Mutating a minibinder against a MerR DNA binding protein

The target was the transcription regulator MerR DNA binding protein from Alphaproteobacteria.

Target sequence: MFTIGEAARKTGLKVPTIRFYEQEGLIKPPARTESGRRVYSDRDLRRLSFVRHARKLGFELPDIRSLLNLADHPERPCHDADRLAQQNLEAVRQRIEQLRALEHELTRMVSSCAGGTSADCQIIESLNDHTLCSRDHA

Starting minibinder: GNFFDLDDFDEFFSPREAERFQNFMIRFLRGFLRRHGGEFPSVRRALESGDPRAIREAFAELMQNLDIDEELDEIFQ

The predicted pose of the binder on its target:
């Protein structure tokens, strides 16, 4: 059994995030000691880690709740879990393309500003012009 | 923007989830002031402003400077 601080350290979550997930119904209220302090089991830590991992993959809380329900019933086939994973994979691929476009633009800016003054610097001009959204058209 | 953990939370939340987390923070800060009175004028000012960013910053500052486990238990039981 673990305190909330130990649970946070072991799962990589912040203490208020654990309490928020409890209030959102992603985990059941944990057991309490005789003094009334919350204690977390190994099963509670596995659910918290599952939630953290799904959040990092881009799942939203309602979808994570659905995934937790499916994890509680491993004998069931689940097309919804496959669909959610495919949607998030595509979203990740789009974000990667956006970051690659940003990398390319910054590379050009760094190369073009060597030796100029700040008045002539394309980095300053591009930040004023806010053109970082060019991925969709490049 | 990239230093403290609450900005990281916003990266993972939908707008509705961010609002729910914002309300969670407001309830904590109000309970914290109730327990500690006027010793934290920056928290009081953040709540009175109604500015979501000021509220998040006040929450984050308490998280960094206090042992928050006991405060969360007392406020939210």
């Amino acid at each position: 059994m673990f305190t909330i601080g130990e649970a946070a350290r072991k799962t990589g979550l912040k203490v208020p995030t654990i309490r928020f997930y409890e209030q959102e119904g992603l985990i059941k209220p944990p057991a309490r000691t005789e003094s009334g302090r919350r204690v977390y089991s190994d099963r509670d830590l596995r659910r918290l880690s599952f939630v953290r991992h799904a959040r990092k993959l881009g799942f939203e809380l309602p979808d994570i709740r659905s995934l937790l329900n499916l994890a509680d019933h491993p004998e069931r086939p689940c097309h919804d879990a496959d669909r959610l994973a495919q949607q998030n994979l595509e979203a990740v691929r789009q974000r990667i393309e956006q970051l690659r476009a940003l990398e390319h633009e910054l590379t050009r800016m760094v190369s073009s500003c060597a030796g100029g003054t700040s008045a002539d610097c394309q980095i300053i001009e591009s930040l004023n012009d806010h053109t970082l959204c060019s991925r969709d058209h490049a | 923007g990239n230093f403290f953990d609450l900005d990281d939370f916003d990266e993972f939340f939908s707008p509705r989830e961010a609002e729910r987390f914002q309300n969670f923070m407001i309830r904590f800060l109000r309970g914290f002031l109730r327990r500690h009175g006027g010793e934290f004028p920056s928290v009081r000012r953040a709540l009175e402003s109604g500015d979501p960013r000021a509220i998040r910053e006040a929450f984050a500052e308490l998280m960094q400077n206090l042992d928050i486990d006991e405060e969360l238990d007392e406020i939210f039981q």

All structures and binding outcomes here were computed, and none should be taken as an experimental measurement.

1. The binder bearing F12Y+F21W was predicted to engage the target about as tightly as the starting design, which remained the template. Position 12, in helix 1, only grazed target R55 with either ring. In helix 2, W21 lay against target F20 as the phenylalanine had, while binder R20 lost touch with F20. The larger aromatic rings apparently fitted without adding anything useful.

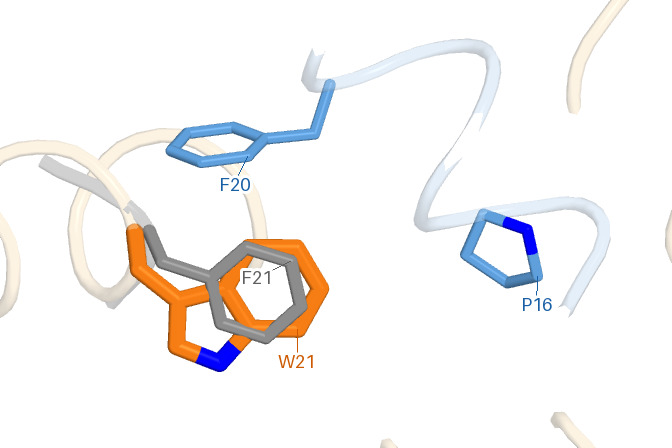
F21W near target P16 and F20, with the old side chain in gray, the new one in orange and target residues in blue. These views use one predicted model apiece and draw its polar contacts as dashes; a bond that most other predictions lack is treated as absent in the text.

2. E17D appeared favorable to predicted binding, and this mutant became the template. In helix 2, the glutamate had formed a salt bridge with target R55 but also sat near the like charge of target E60. Aspartate gave up the bridge, rested against target E60 and L61, and kept the hydrogen bond to the L61 backbone. Elsewhere, binder S14 reached E60, and binder D69 gained a salt bridge and a backbone hydrogen bond with target R19. A side chain one carbon shorter may have let the binder seat better.

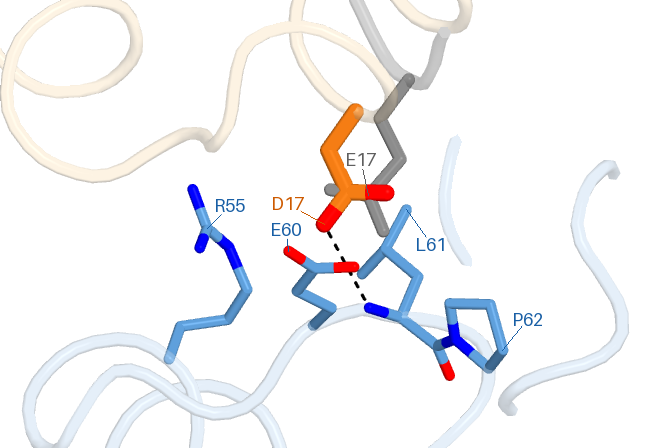
E17D beside target R55, E60, L61 and P62.

3. In this binder, F24H sharply reduced predicted binding. The helix 2 phenylalanine had nestled against target R19, F20 and Q23, whereas the mutant could not be placed reliably on the target. Histidine is also a flat ring, but it is smaller and more polar, so this site probably needed a broad nonpolar face.

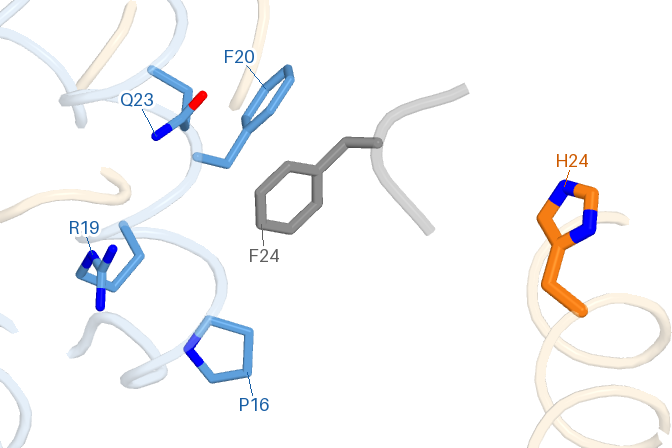
F24H laid onto the template's pose, with target P16, R19, F20 and Q23.

4. With F21Y, the binder was expected to hold the target about as tightly as the template did, so F21 stayed. Tyrosine preserved the contact with target F20 and also touched target T17, forming a hydrogen bond to it. A hydroxyl gives up water to make such a bond, which may be why no net benefit emerged.

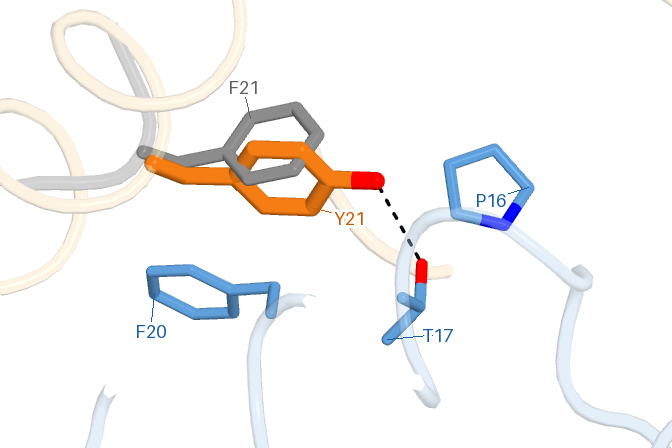
F21Y with target P16, T17 and F20.

5. Placed in the template, D17A seemed highly unfavorable to modelled binding. The aspartate had touched target E60 and L61 and hydrogen-bonded to the L61 backbone, but alanine gave no dependable bound arrangement. A methyl group cannot accept a hydrogen bond, so the mutation likely removed a polar anchor.

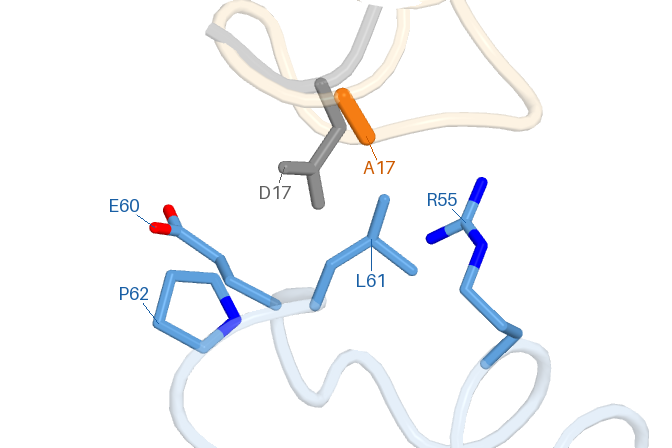
D17A superimposed on the template's pose, near target R55, E60, L61 and P62.

6. Q77D boosted predicted binding and was carried forward. The binder's C-terminal glutamine had no consistent partner in the template, while aspartate formed salt bridges with target R19, R32 and R38. Binder D69 lost its salt bridge and hydrogen bond to R19, and binder D73 its bridge to R32. A negative charge within reach of this arginine cluster seems to have outweighed those losses.

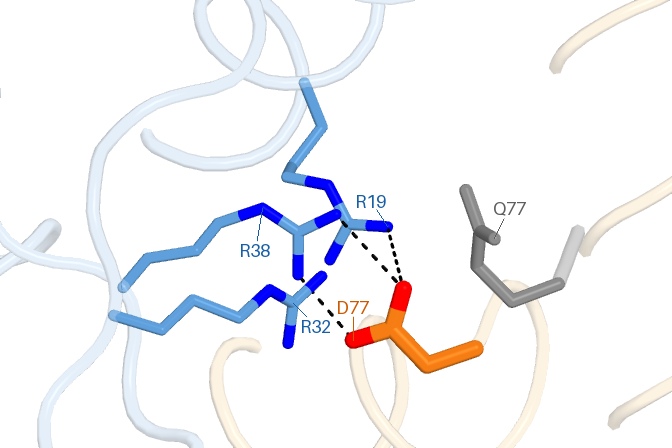
Q77D with target R19, R32 and R38.

7. The R20Q+F24L mutant was computed to engage the target far less tightly than the template. Binder R20 had lain against target F20 and formed a salt bridge with target E24, while binder F24 had covered target P16, R19, F20 and Q23. No trustworthy complex emerged for the mutant. Helix 2 lost a charge and an aromatic ring together, so their separate costs were unknown.

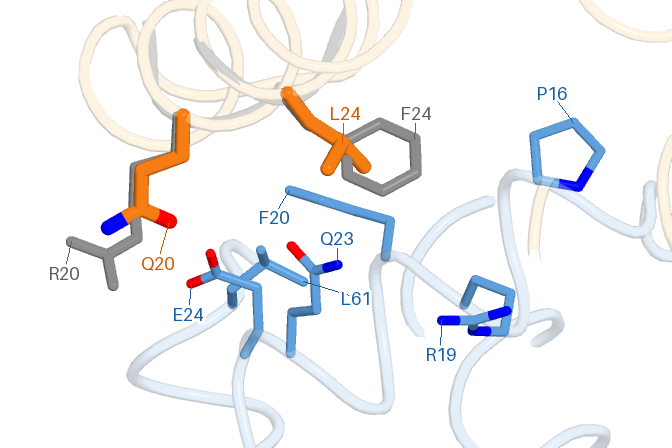
R20Q+F24L laid onto the template's pose, with target P16, R19, F20, Q23 and E24.

8. The reversion D17E looked unfavorable to predicted binding, and D17 was retained. Glutamate regained the salt bridge with target R55, and binder F12 picked up a contact with target K56. Both acids hydrogen-bonded to the backbone of target L61 and lay near the negative charge of target E60. The contacts did not explain the decline, but aspartate had again beaten glutamate despite the latter's extra salt bridge.

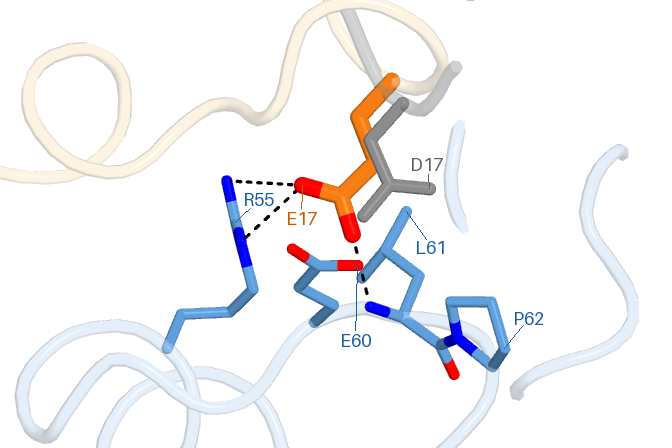
D17E beside target R55, E60, L61 and P62.

9. F13A+M63V improved computed binding, giving a new template. The binder's loop residue F13 had touched target F20 and R55 in the starting design, but by now had no lasting contact, and alanine had none either. In helix 4, valine met target P16 just as methionine had. Trimming an idle ring or fitting a compact, less flexible side chain against the proline could have helped, though neither mutation was tested alone.

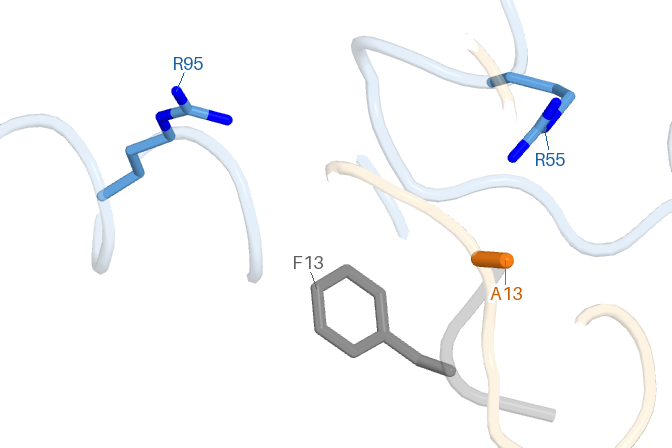
F13A with target R55 and R95.

10. The binder carrying D17S+F24Y was predicted to grip the target much less tightly than the template. S17 hydrogen-bonded to target E60 and still touched target L61, but lost the bond to its backbone. Y24 bonded to the backbone of target P16 and stayed against target F20 and Q23, while losing target R19. Binder F12, R20 and F76 also parted from target R55, P62 and Q23, respectively. The new hydrogen bonds evidently did not compensate, and either mutation could have been responsible.

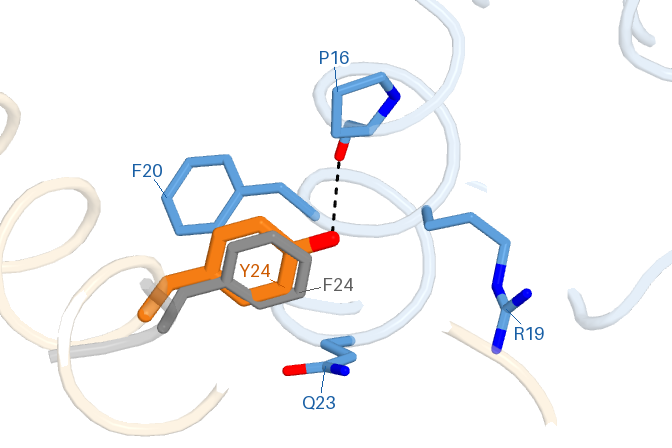
F24Y among target P16, R19, F20 and Q23.

11. D17A, tried in the updated template, appeared strongly unfavorable to predicted binding. As before, aspartate had met target E60 and L61, and the alanine mutant found no reliable placement. The intervening gains apparently could not stand in for the carboxylate and its hydrogen bond to the L61 backbone.

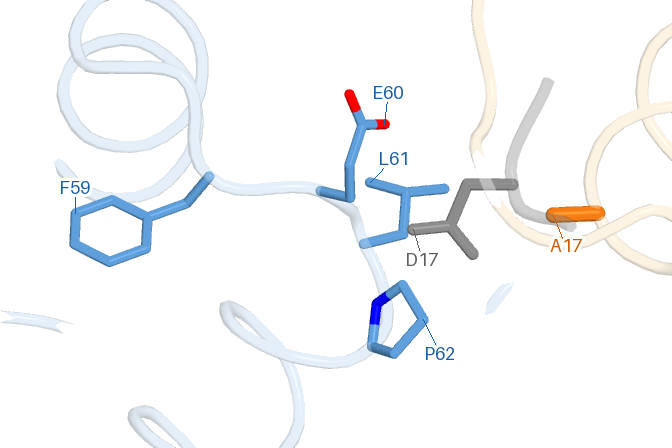
D17A near target F59, E60, L61 and P62.

12. V63L greatly reduced modelled binding. Both side chains rested on target P16, so the contacts offered no explanation. Size alone was an unlikely cause, since earlier templates had accommodated methionine. Leucine branches farther from the backbone than valine and is less adaptable than unbranched methionine, so its shape may have fitted poorly here.

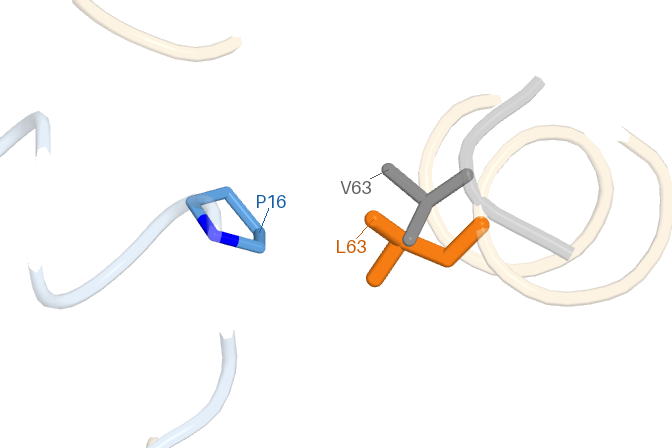
V63L next to target P16.

13. With F12E+R20N, the binder was expected to engage the target far more weakly than the template. Binder F12 had leaned on target R55, and binder R20 had stretched across target F20, E24 and P62. Although glutamate could in principle pair with R55, the mutant had no convincing bound position. The missing ring, the short reach of asparagine or both may have been to blame.

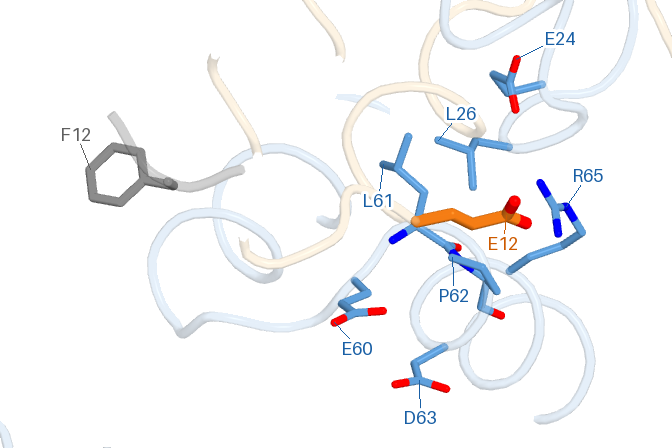
F12E overlaid on the template's pose, with target residues including E24, E60, L61 and P62.

14. D10F+F76I seemed very unfavorable to computed binding. Binder D10, in helix 1, had only brushed target R55, while F76, in helix 5, had lain against target Q23. The mutant's placement was too uncertain to read contacts from. Isoleucine may have been a poor substitute for a flat ring, but swapping an acid for a bulky hydrophobe at position 10 could also have hurt.

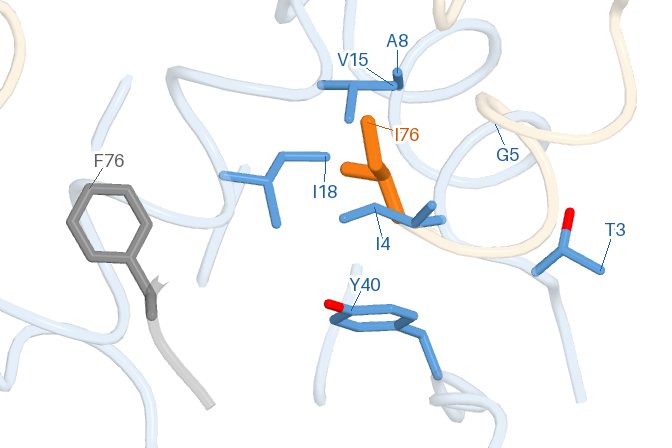
F76I laid onto the template's pose, with target residues including I4, V15, I18 and Y40.

15. F40Y did not appreciably alter predicted binding and was not adopted. Neither residue at this binder loop position made a persistent contact with the target, so the added hydroxyl presumably had nothing to act on.

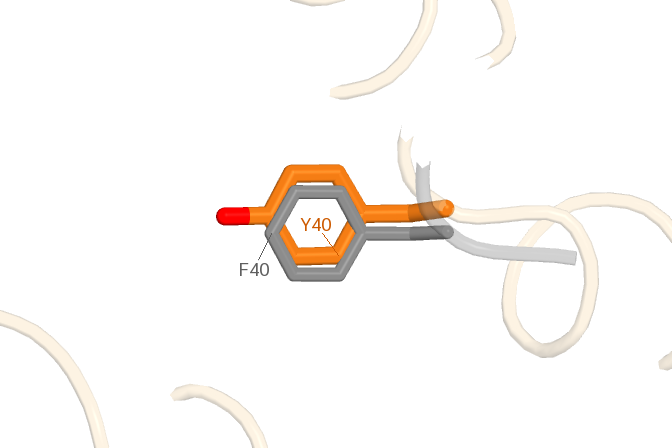
F40Y, with no target residue close enough to be drawn.

16. The D5E+F76T mutant was modelled as binding far less tightly than the template. Binder loop residue 5 lost its marginal contact with target K14, and T76 hydrogen-bonded to target R19 in place of the ring's contact with target Q23. The binder shifted, bringing its D8 to the backbone of target K14, its D69 to target V15 and its E70 into a salt bridge with target R37. Meanwhile, binder R20 left target P62, and binder D73 lost its bridge to R19. This again suggested a role for F76, without isolating it.

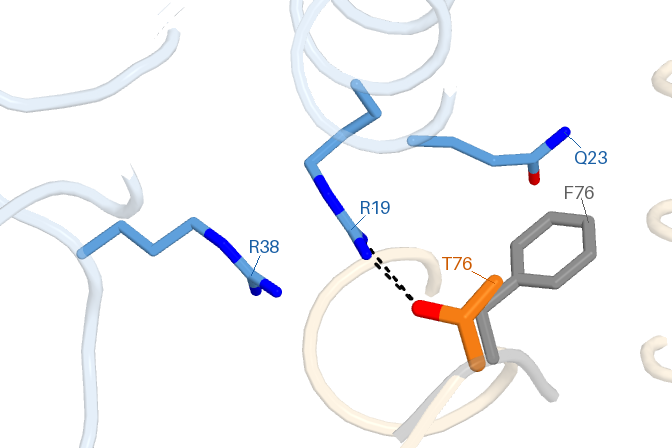
F76T with target R19, Q23 and R38.

17. F4R appeared inconsequential for predicted binding, and the template was unchanged. The binder's loop phenylalanine had no regular partner, while arginine came near the like charge of target R95. Binder D17 and R20 lost their respective contacts with target E60 and P62, which suggested that those particular contacts were dispensable.

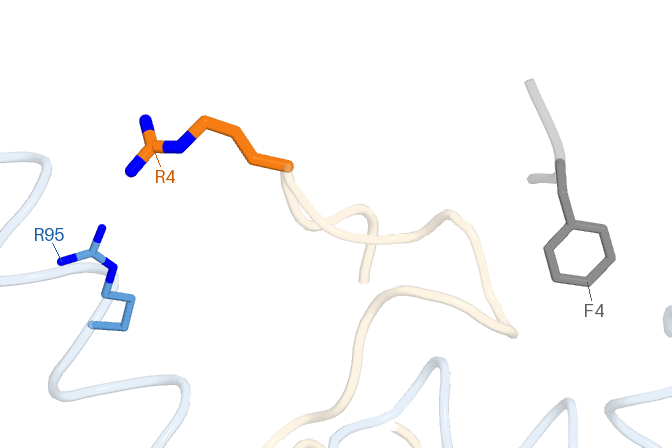
F4R near target R95, with the template laid onto the mutant's pose.

18. In this binder, F21N cut predicted binding severely. The phenylalanine had sat against target F20, and with asparagine no well-defined complex was obtained. Since tryptophan and tyrosine had been tolerated, the small polar amide probably lacked the surface needed to cover the target's ring.

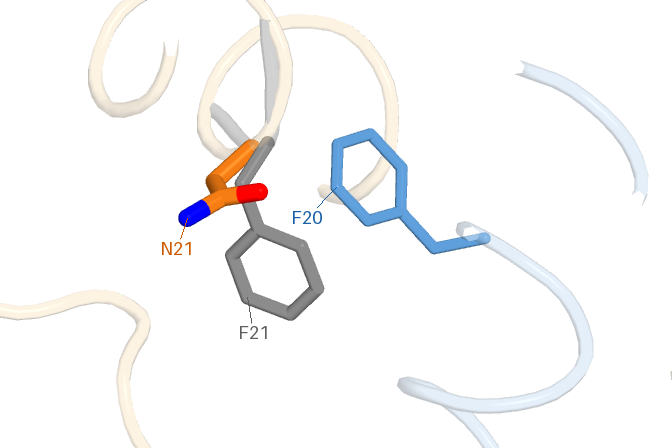
F21N superimposed on the template's pose, beside target F20.

19. The binder bearing F21Q was predicted to engage the target much less tightly than the template. Glutamine still reached target F20, but binder R20 lost touch with target P62, and binder R27 lost its hydrogen bond to target Q23. Merely reaching F20 was apparently insufficient, as only aromatic side chains had held up at this position.

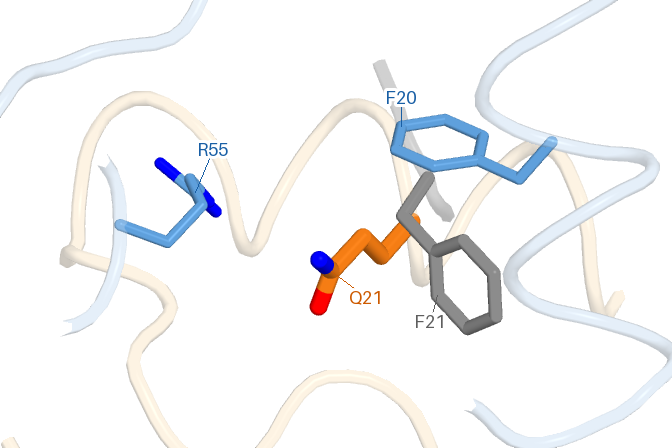
F21Q with target F20 and R55.

The best design was the template from mutant 9, carrying F13A+E17D+M63V+Q77D, and its predicted binding was far better than that of the start.

Final sequence: GNFFDLDDFDEFASPRDAERFQNFMIRFLRGFLRRHGGEFPSVRRALESGDPRAIREAFAELVQNLDIDEELDEIFD

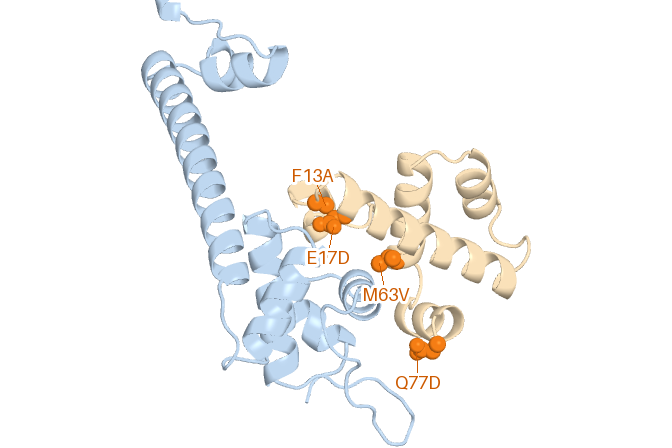
The whole final complex, with the target in pale blue, the binder in pale orange and the side chains that differ from the start as orange spheres.

For this target, the predictions favored a nonpolar face over the helix bearing V15, P16, R19, F20 and Q23. Binder position 21 needed an aromatic ring against target F20. Phenylalanine was the best supported choice at binder positions 24 and 76, although only F24H tested either site alone. At binder position 63, valine was strongly preferred to leucine against target P16. Binder F59, I68 and L72 completed this face and R27 hydrogen-bonded to target Q23, but none of them was varied.

Around that face, the predictions favored well-placed aspartates: binder D17 at the backbone of target L61, and binder D77, alongside D73, at the cluster of target R19, R32 and R38. Keeping binder R20 also looked prudent, since both double mutants that replaced it fared very poorly. The changes to avoid were lengthening or removing the acid at binder position 17, putting amides at 21 and putting histidine at 24. An added hydrogen bond or salt bridge was no guarantee of better predicted binding, especially when existing packing was lost along the way.